# A minibinder against the ribonuclease P protein of Ligilactobacillus salivarius

The target was the ribonuclease P protein component from Ligilactobacillus salivarius.

Target sequence: MRKSYRVKKEAEFQTVFTQGQSCANRQFVVYMLEKPDQKHFRVGISVGKKIGNAVARNWVKRRIRQSLTELKPQLKQDCDFLVIARPTVAYMSMAEVKEHLKHVLKLAKVLGE

Starting binder: NNRRRYRRFARYLGELIKDPEHRKGLGMSKEEAVEMLVDIVAEQYGVSLETARELYEEGMKEQ

Predicted complex (target, then binder):
Amino acid sequence: MRKSYRVKKEAEFQTVFTQGQSCANRQFVVYMLEKPDQKHFRVGISVGKKIGNAVARNWVKRRIRQSLTELKPQLKQDCDFLVIARPTVAYMSMAEVKEHLKHVLKLAKVLGE
Amino acid sequence: NNRRRYRRFARYLGELIKDPEHRKGLGMSKEEAVEMLVDIVAEQYGVSLETARELYEEGMKEQ
Repeated sequence: MRKSYRVKKEAEFQTVFTQGQSCANRQFVVYMLEKPDQKHFRVGISVGKKIGNAVARNWVKRRIRQSLTELKPQLKQDCDFLVIARPTVAYMSMAEVKEHLKHVLKLAKVLGE
Repeated sequence: NNRRRYRRFARYLGELIKDPEHRKGLGMSKEEAVEMLVDIVAEQYGVSLETARELYEEGMKEQ
């Protein structure tokens, strides 16, 4: 996923948390903030230390990024959103991660019907 | 000072999760939401979980 699709700045990350809408399932928390003039989405990913060591956390991040890349044509473009992995995602397969991510993204109105 | 910036971020997030309506939307207990916040701070600022918890607790004392 290209760097232009990433929420990197601390202030931008904070803004989505404080002003955005939140949704959760057992595997993910998503915050979404509408950005009407923005031409494509930006996403911030957080995989906390409780998931595991650096190898495990990077593994989870890669599966989330791959899922988002595969879903990209279906994602809302005029928003910033945050994907926060909950500990239950540790050791899930790529297919499981994608399925649960699709579910929470629909709840957050980031993924269409 | 990085510690002061981290404490401010933790306070903003801490105030967010103190709102019962926000926590209900997440389907989380207060304890779960606090643990999530500590994890986020630790990851975003590259600090230990212990340091992240200290920053959260320091941020909450200023209320």

All the structures and outcomes here were computed rather than measured, with binding predicted from a model's assessment of the interface.

## Along the binder's helices

The first mutant combined E43→W and L49→D. In helix 3, E43 had hydrogen-bonded to the target's S46 and V47 backbone and formed a salt bridge with its K61, while L49, in helix 4, lay against target K49. Predicted affinity decreased, so the starting design remained the parent sequence. The mutant could not be placed reliably. Losing the glutamate's polar bonds may have mattered, but either swap could have been responsible.

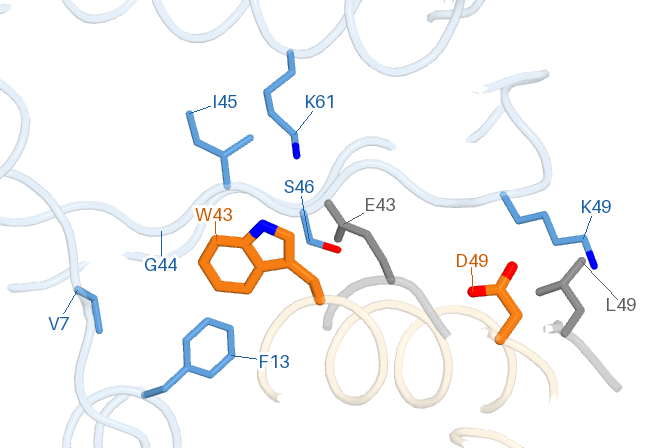
E43→W and L49→D near target S46, K49 and K61, with old side chains gray, new ones orange and target residues blue. Throughout, dashed lines are the polar contacts of just the one model drawn; the discussion ignores those that don't recur across predictions.

Next came Y12→R in helix 1 and G25→K in helix 2. The tyrosine had rested on target Q14, and the glycine had grazed target A24. This mutant was predicted to bind more tightly and became the parent sequence. R12 stayed on Q14, K25 brushed target Q21 and S22, and binder L26 met target V29. The benefit may have come from small adjustments across the interface, and neither swap could be credited alone.

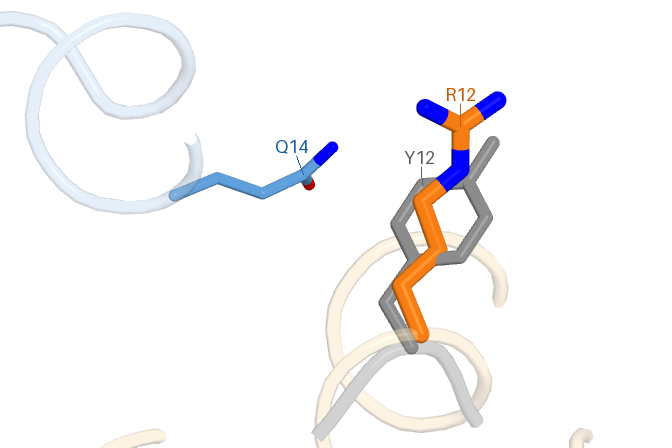
Y12→R beside target Q14.

M36→L changed a helix 3 residue nestled against target F17 and I84. Predicted affinity hardly moved, and methionine was kept. Leucine only skimmed target V29 and I84, a looser fit that did not explain the unchanged result.

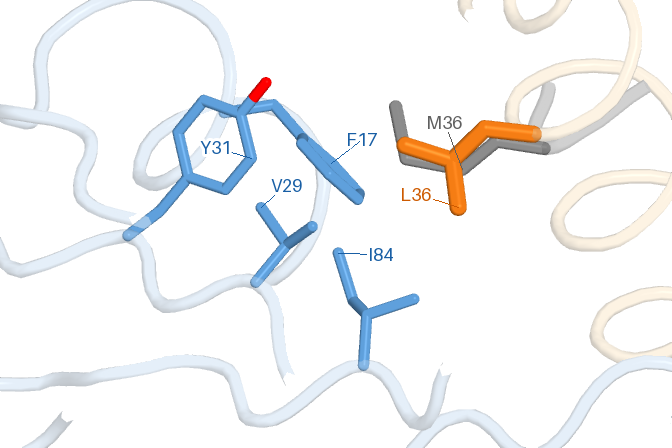
M36→L among target F17, V29, Y31 and I84.

R12→H and Q44→S together altered the binder residues lying against target Q14 and F13, respectively. The pair was predicted to bind more weakly and was dropped. Both contacts survived, and histidine added a hydrogen bond to Q14, but binder E43 lost its hydrogen bonds to target S46 and V47. Perhaps shortening its helix 3 neighbor had unsettled it.

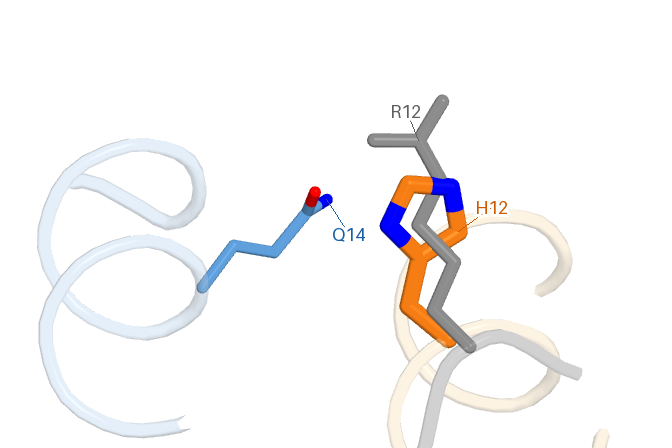
R12→H next to target Q14.

S48→A removed the hydroxyl from a binder loop residue just within reach of target K49. The mutant was predicted to bind about as well as the parent sequence, which stayed in place. Alanine made no lasting contact, suggesting that this position contributed little.

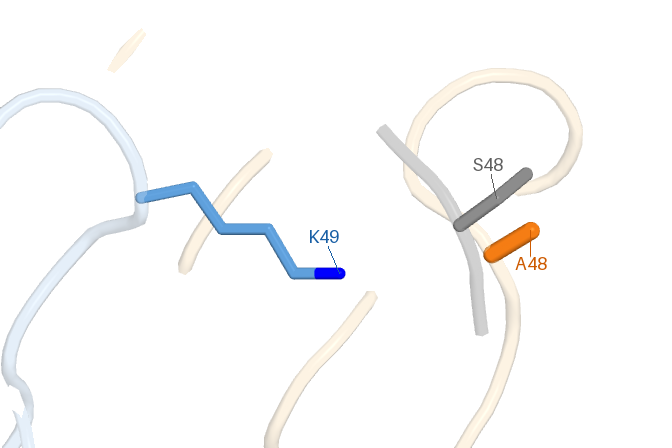
S48→A near target K49.

## Helix 3 and the target's lysines

D39→W put a bulky ring where the binder's aspartate had sat against target G48. Predicted affinity decreased, and the swap was discarded. No dependable binding arrangement emerged, though a small acid plausibly suited this spot, close to the target's backbone and its K49 and K50.

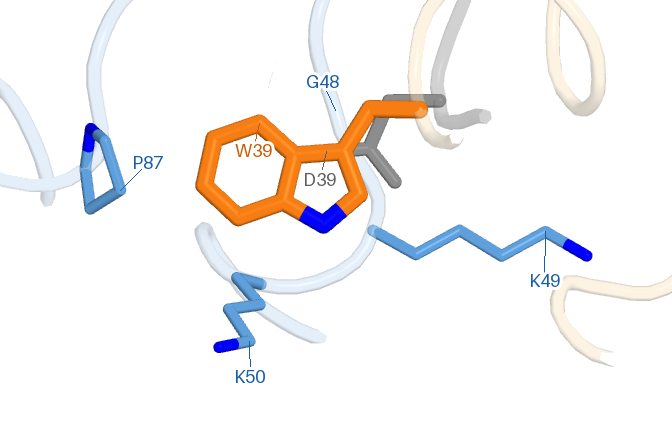
D39→W with target G48, K49, K50 and P87.

One turn away, E35→W replaced the binder's salt-bridge partner for target K50. The mutant was predicted to bind more weakly and was set aside. Tryptophan leaned on target K49, and the binder shifted, separating its R5 from target E10 and its F9 from target Q14. The added bulk or lost charge apparently disturbed even helix 1.

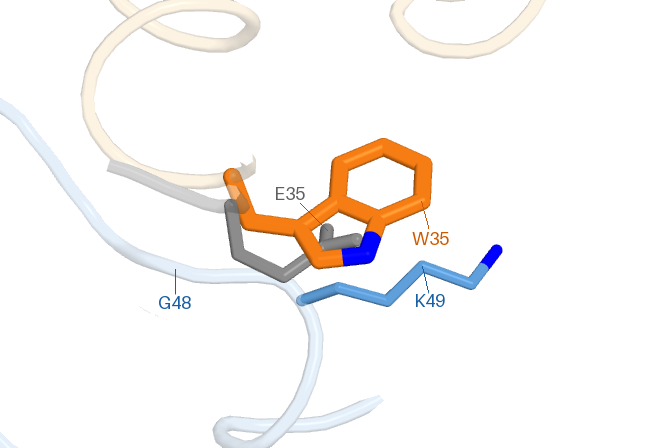
E35→W near target G48 and K49, with the old binder laid onto the new pose.

L16→M, at a helix 1 contact with target F17, was paired with E43→Y, at the glutamate that held target S46, V47 and K61. Predicted affinity decreased sharply, and neither swap was kept. The binder's position was too uncertain to assign contacts. An aromatic ring at 43 was again a suspect, since it could not replace the salt bridge, but again it had not been tested alone.

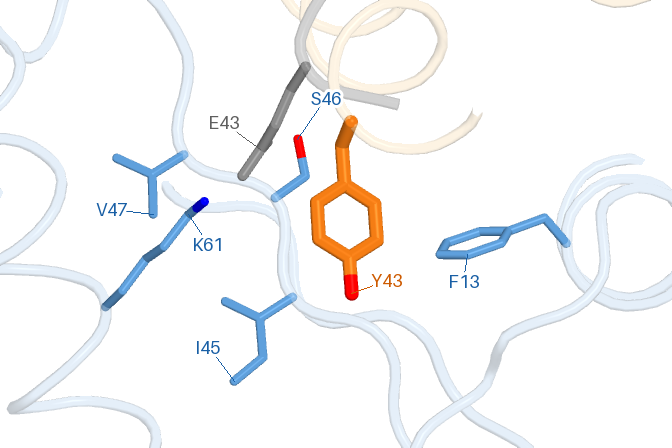
E43→Y amid target F13, S46, V47 and K61.

## The hydrophobic center and its rim

L37→V shortened a helix 3 side chain that had no persistent contact with the target. This mutant was predicted to bind much more tightly and became the parent sequence. Valine itself only brushed target F17, but binder L13, M28 and Q44 gained contacts with target Q14, R86 and E10, respectively. The smaller residue may have let the helices settle more snugly onto the target.

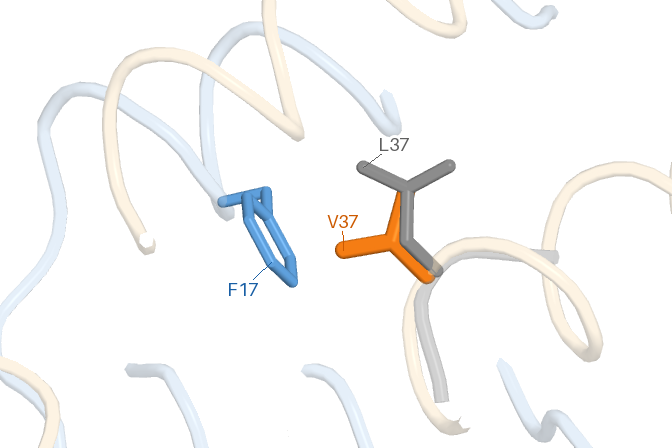
L37→V near target F17.

The next mutant carried L26→M, where helix 2 met target A24 and V29, and D39→Q, where the aspartate touched target G48 and hydrogen-bonded to the K49 backbone. A large decrease in predicted affinity ruled it out. Methionine reached target S22 and V29, while glutamine touched target G48 and K50 without the backbone bond. Removing a negative charge beside the lysines was a plausible cost, though the methionine could also have contributed.

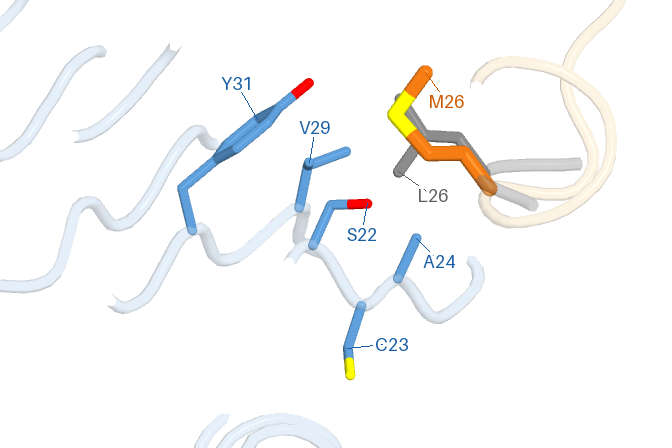
L26→M facing target S22, A24, V29 and Y31.

L13→R and E35→L changed a helix 1 leucine lying on target Q14 and F17, and the glutamate paired with target K50. The mutant was predicted to bind far more weakly and went no further. Arginine kept the leucine's partners and hydrogen-bonded to Q14, whereas L35 scarcely reached K50. The penalty could have come from crowding a charge against F17, losing the salt bridge, or both.

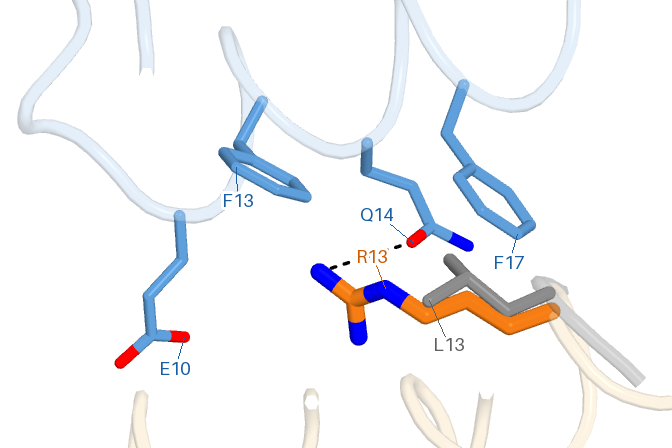
L13→R alongside target E10, F13, Q14 and F17.

## Helix 1 and the facing target helix

F9→M removed a binder ring that spanned target E10, F13 and Q14. Predicted affinity decreased, so phenylalanine stayed. Methionine retained F13 and Q14 but missed E10, suggesting that a broad, rigid ring covered this surface better than a flexible chain.

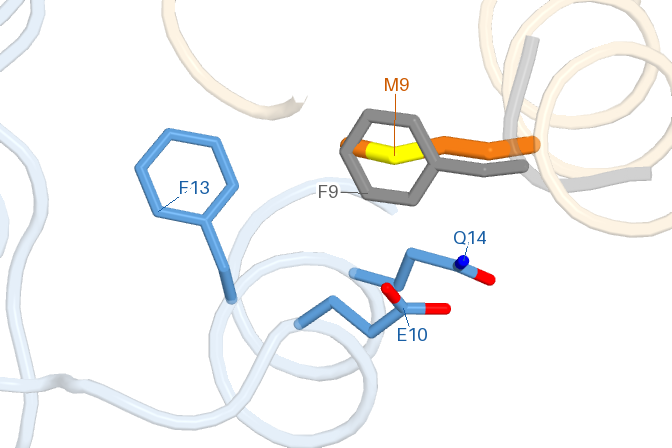
F9→M opposite target E10, F13 and Q14.

R5→W replaced the binder arginine that formed a salt bridge with target E10. Weaker binding was predicted, and the parent sequence stood. Tryptophan found no stable partner, so the position probably depended on charge pairing more than size.

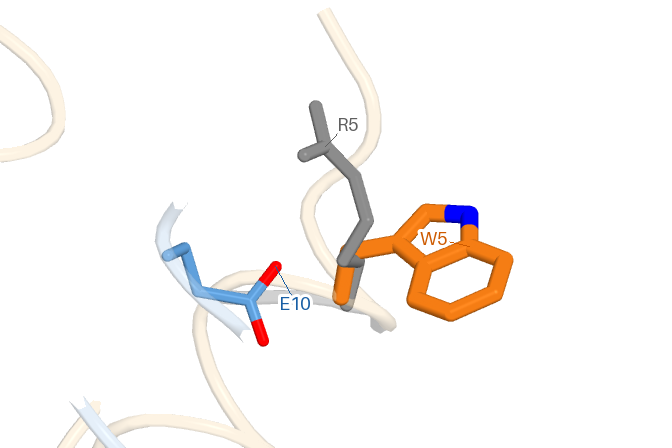
R5→W near target E10.

L16→R introduced a long, charged side chain where the binder's leucine had touched target F17. Predicted affinity increased greatly, and this became the parent sequence. Arginine still lay on F17, reached target T18 and Y31, and hydrogen-bonded to the target backbone at F17, T18 and G20. Its stem likely preserved the nonpolar contact while its tip engaged carbonyls exposed at the end of the target helix.

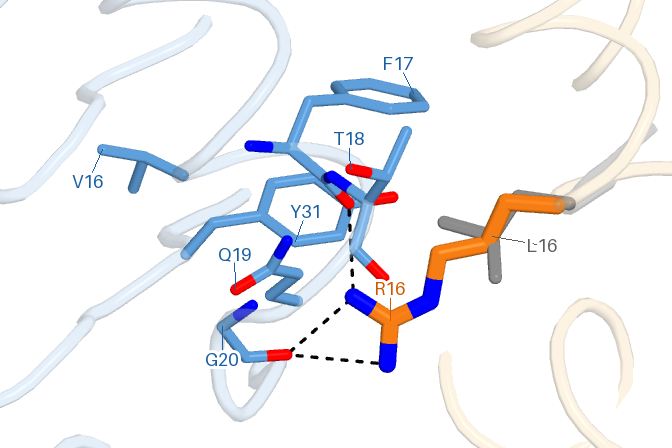
L16→R with target F17, T18, G20 and Y31.

L13→G stripped away the binder side chain resting on target Q14 and F17. The mutant was predicted to bind much more weakly, and leucine was retained. Glycine hardly reached F17, and binder R16 and I17 also lost their packing against that ring. The swap probably left a cavity and may have loosened the helix.

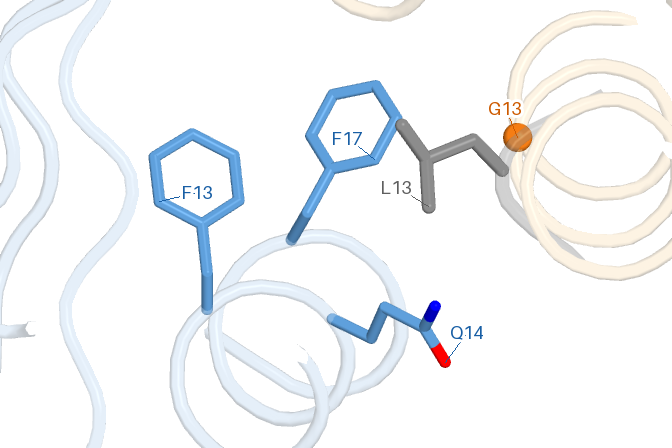
L13→G across from target F13, Q14 and F17.

R12→H, now alone, revisited the binder's contact with target Q14. Predicted affinity was essentially unchanged, and arginine stayed. Histidine maintained the contact. This pointed to Q44→S as the likelier cost in the earlier pair, although the parent sequence had since changed.

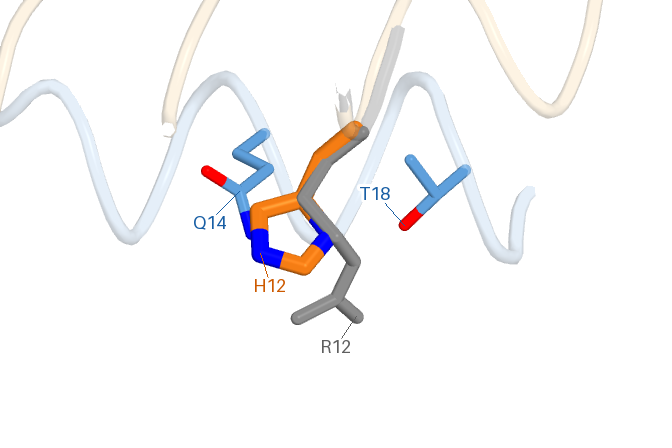
R12→H beside target Q14 and T18.

## The interface as a whole

The best design carried Y12→R, G25→K, L37→V and L16→R, and was predicted to bind far more tightly than the start.

Final binder: NNRRRYRRFARRLGERIKDPEHRKKLGMSKEEAVEMVVDIVAEQYGVSLETARELYEEGMKEQ

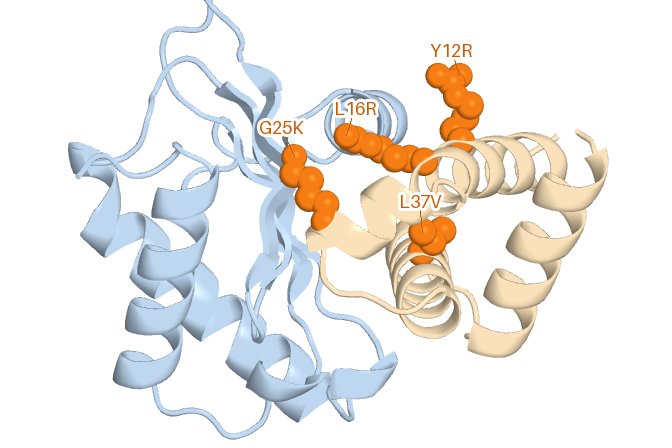
The final complex, with the target pale blue, the binder pale orange and side chains that differ from the start as orange spheres.

The predictions favored a hydrophobic center, with binder F9, L13, L26, M36 and I40 covering target F13, F17, V29 and I84. An aromatic ring suited position 9, leucine suited 13, and the smaller valine suited 37. Position 36 tolerated leucine, just as 12 tolerated histidine and 48 alanine.

Around that center, they favored matched polar groups: arginine at binder position 5 for target E10, arginine at 16 for the backbone ending the target helix, and probably acids at 35, 39 and 43 for the surface bearing target K49, K50 and K61. They argued against bulky aromatics at 5, 35 and 39, against glycine at 13, and, from paired swaps only, against aromatics at 43 or arginine at 13.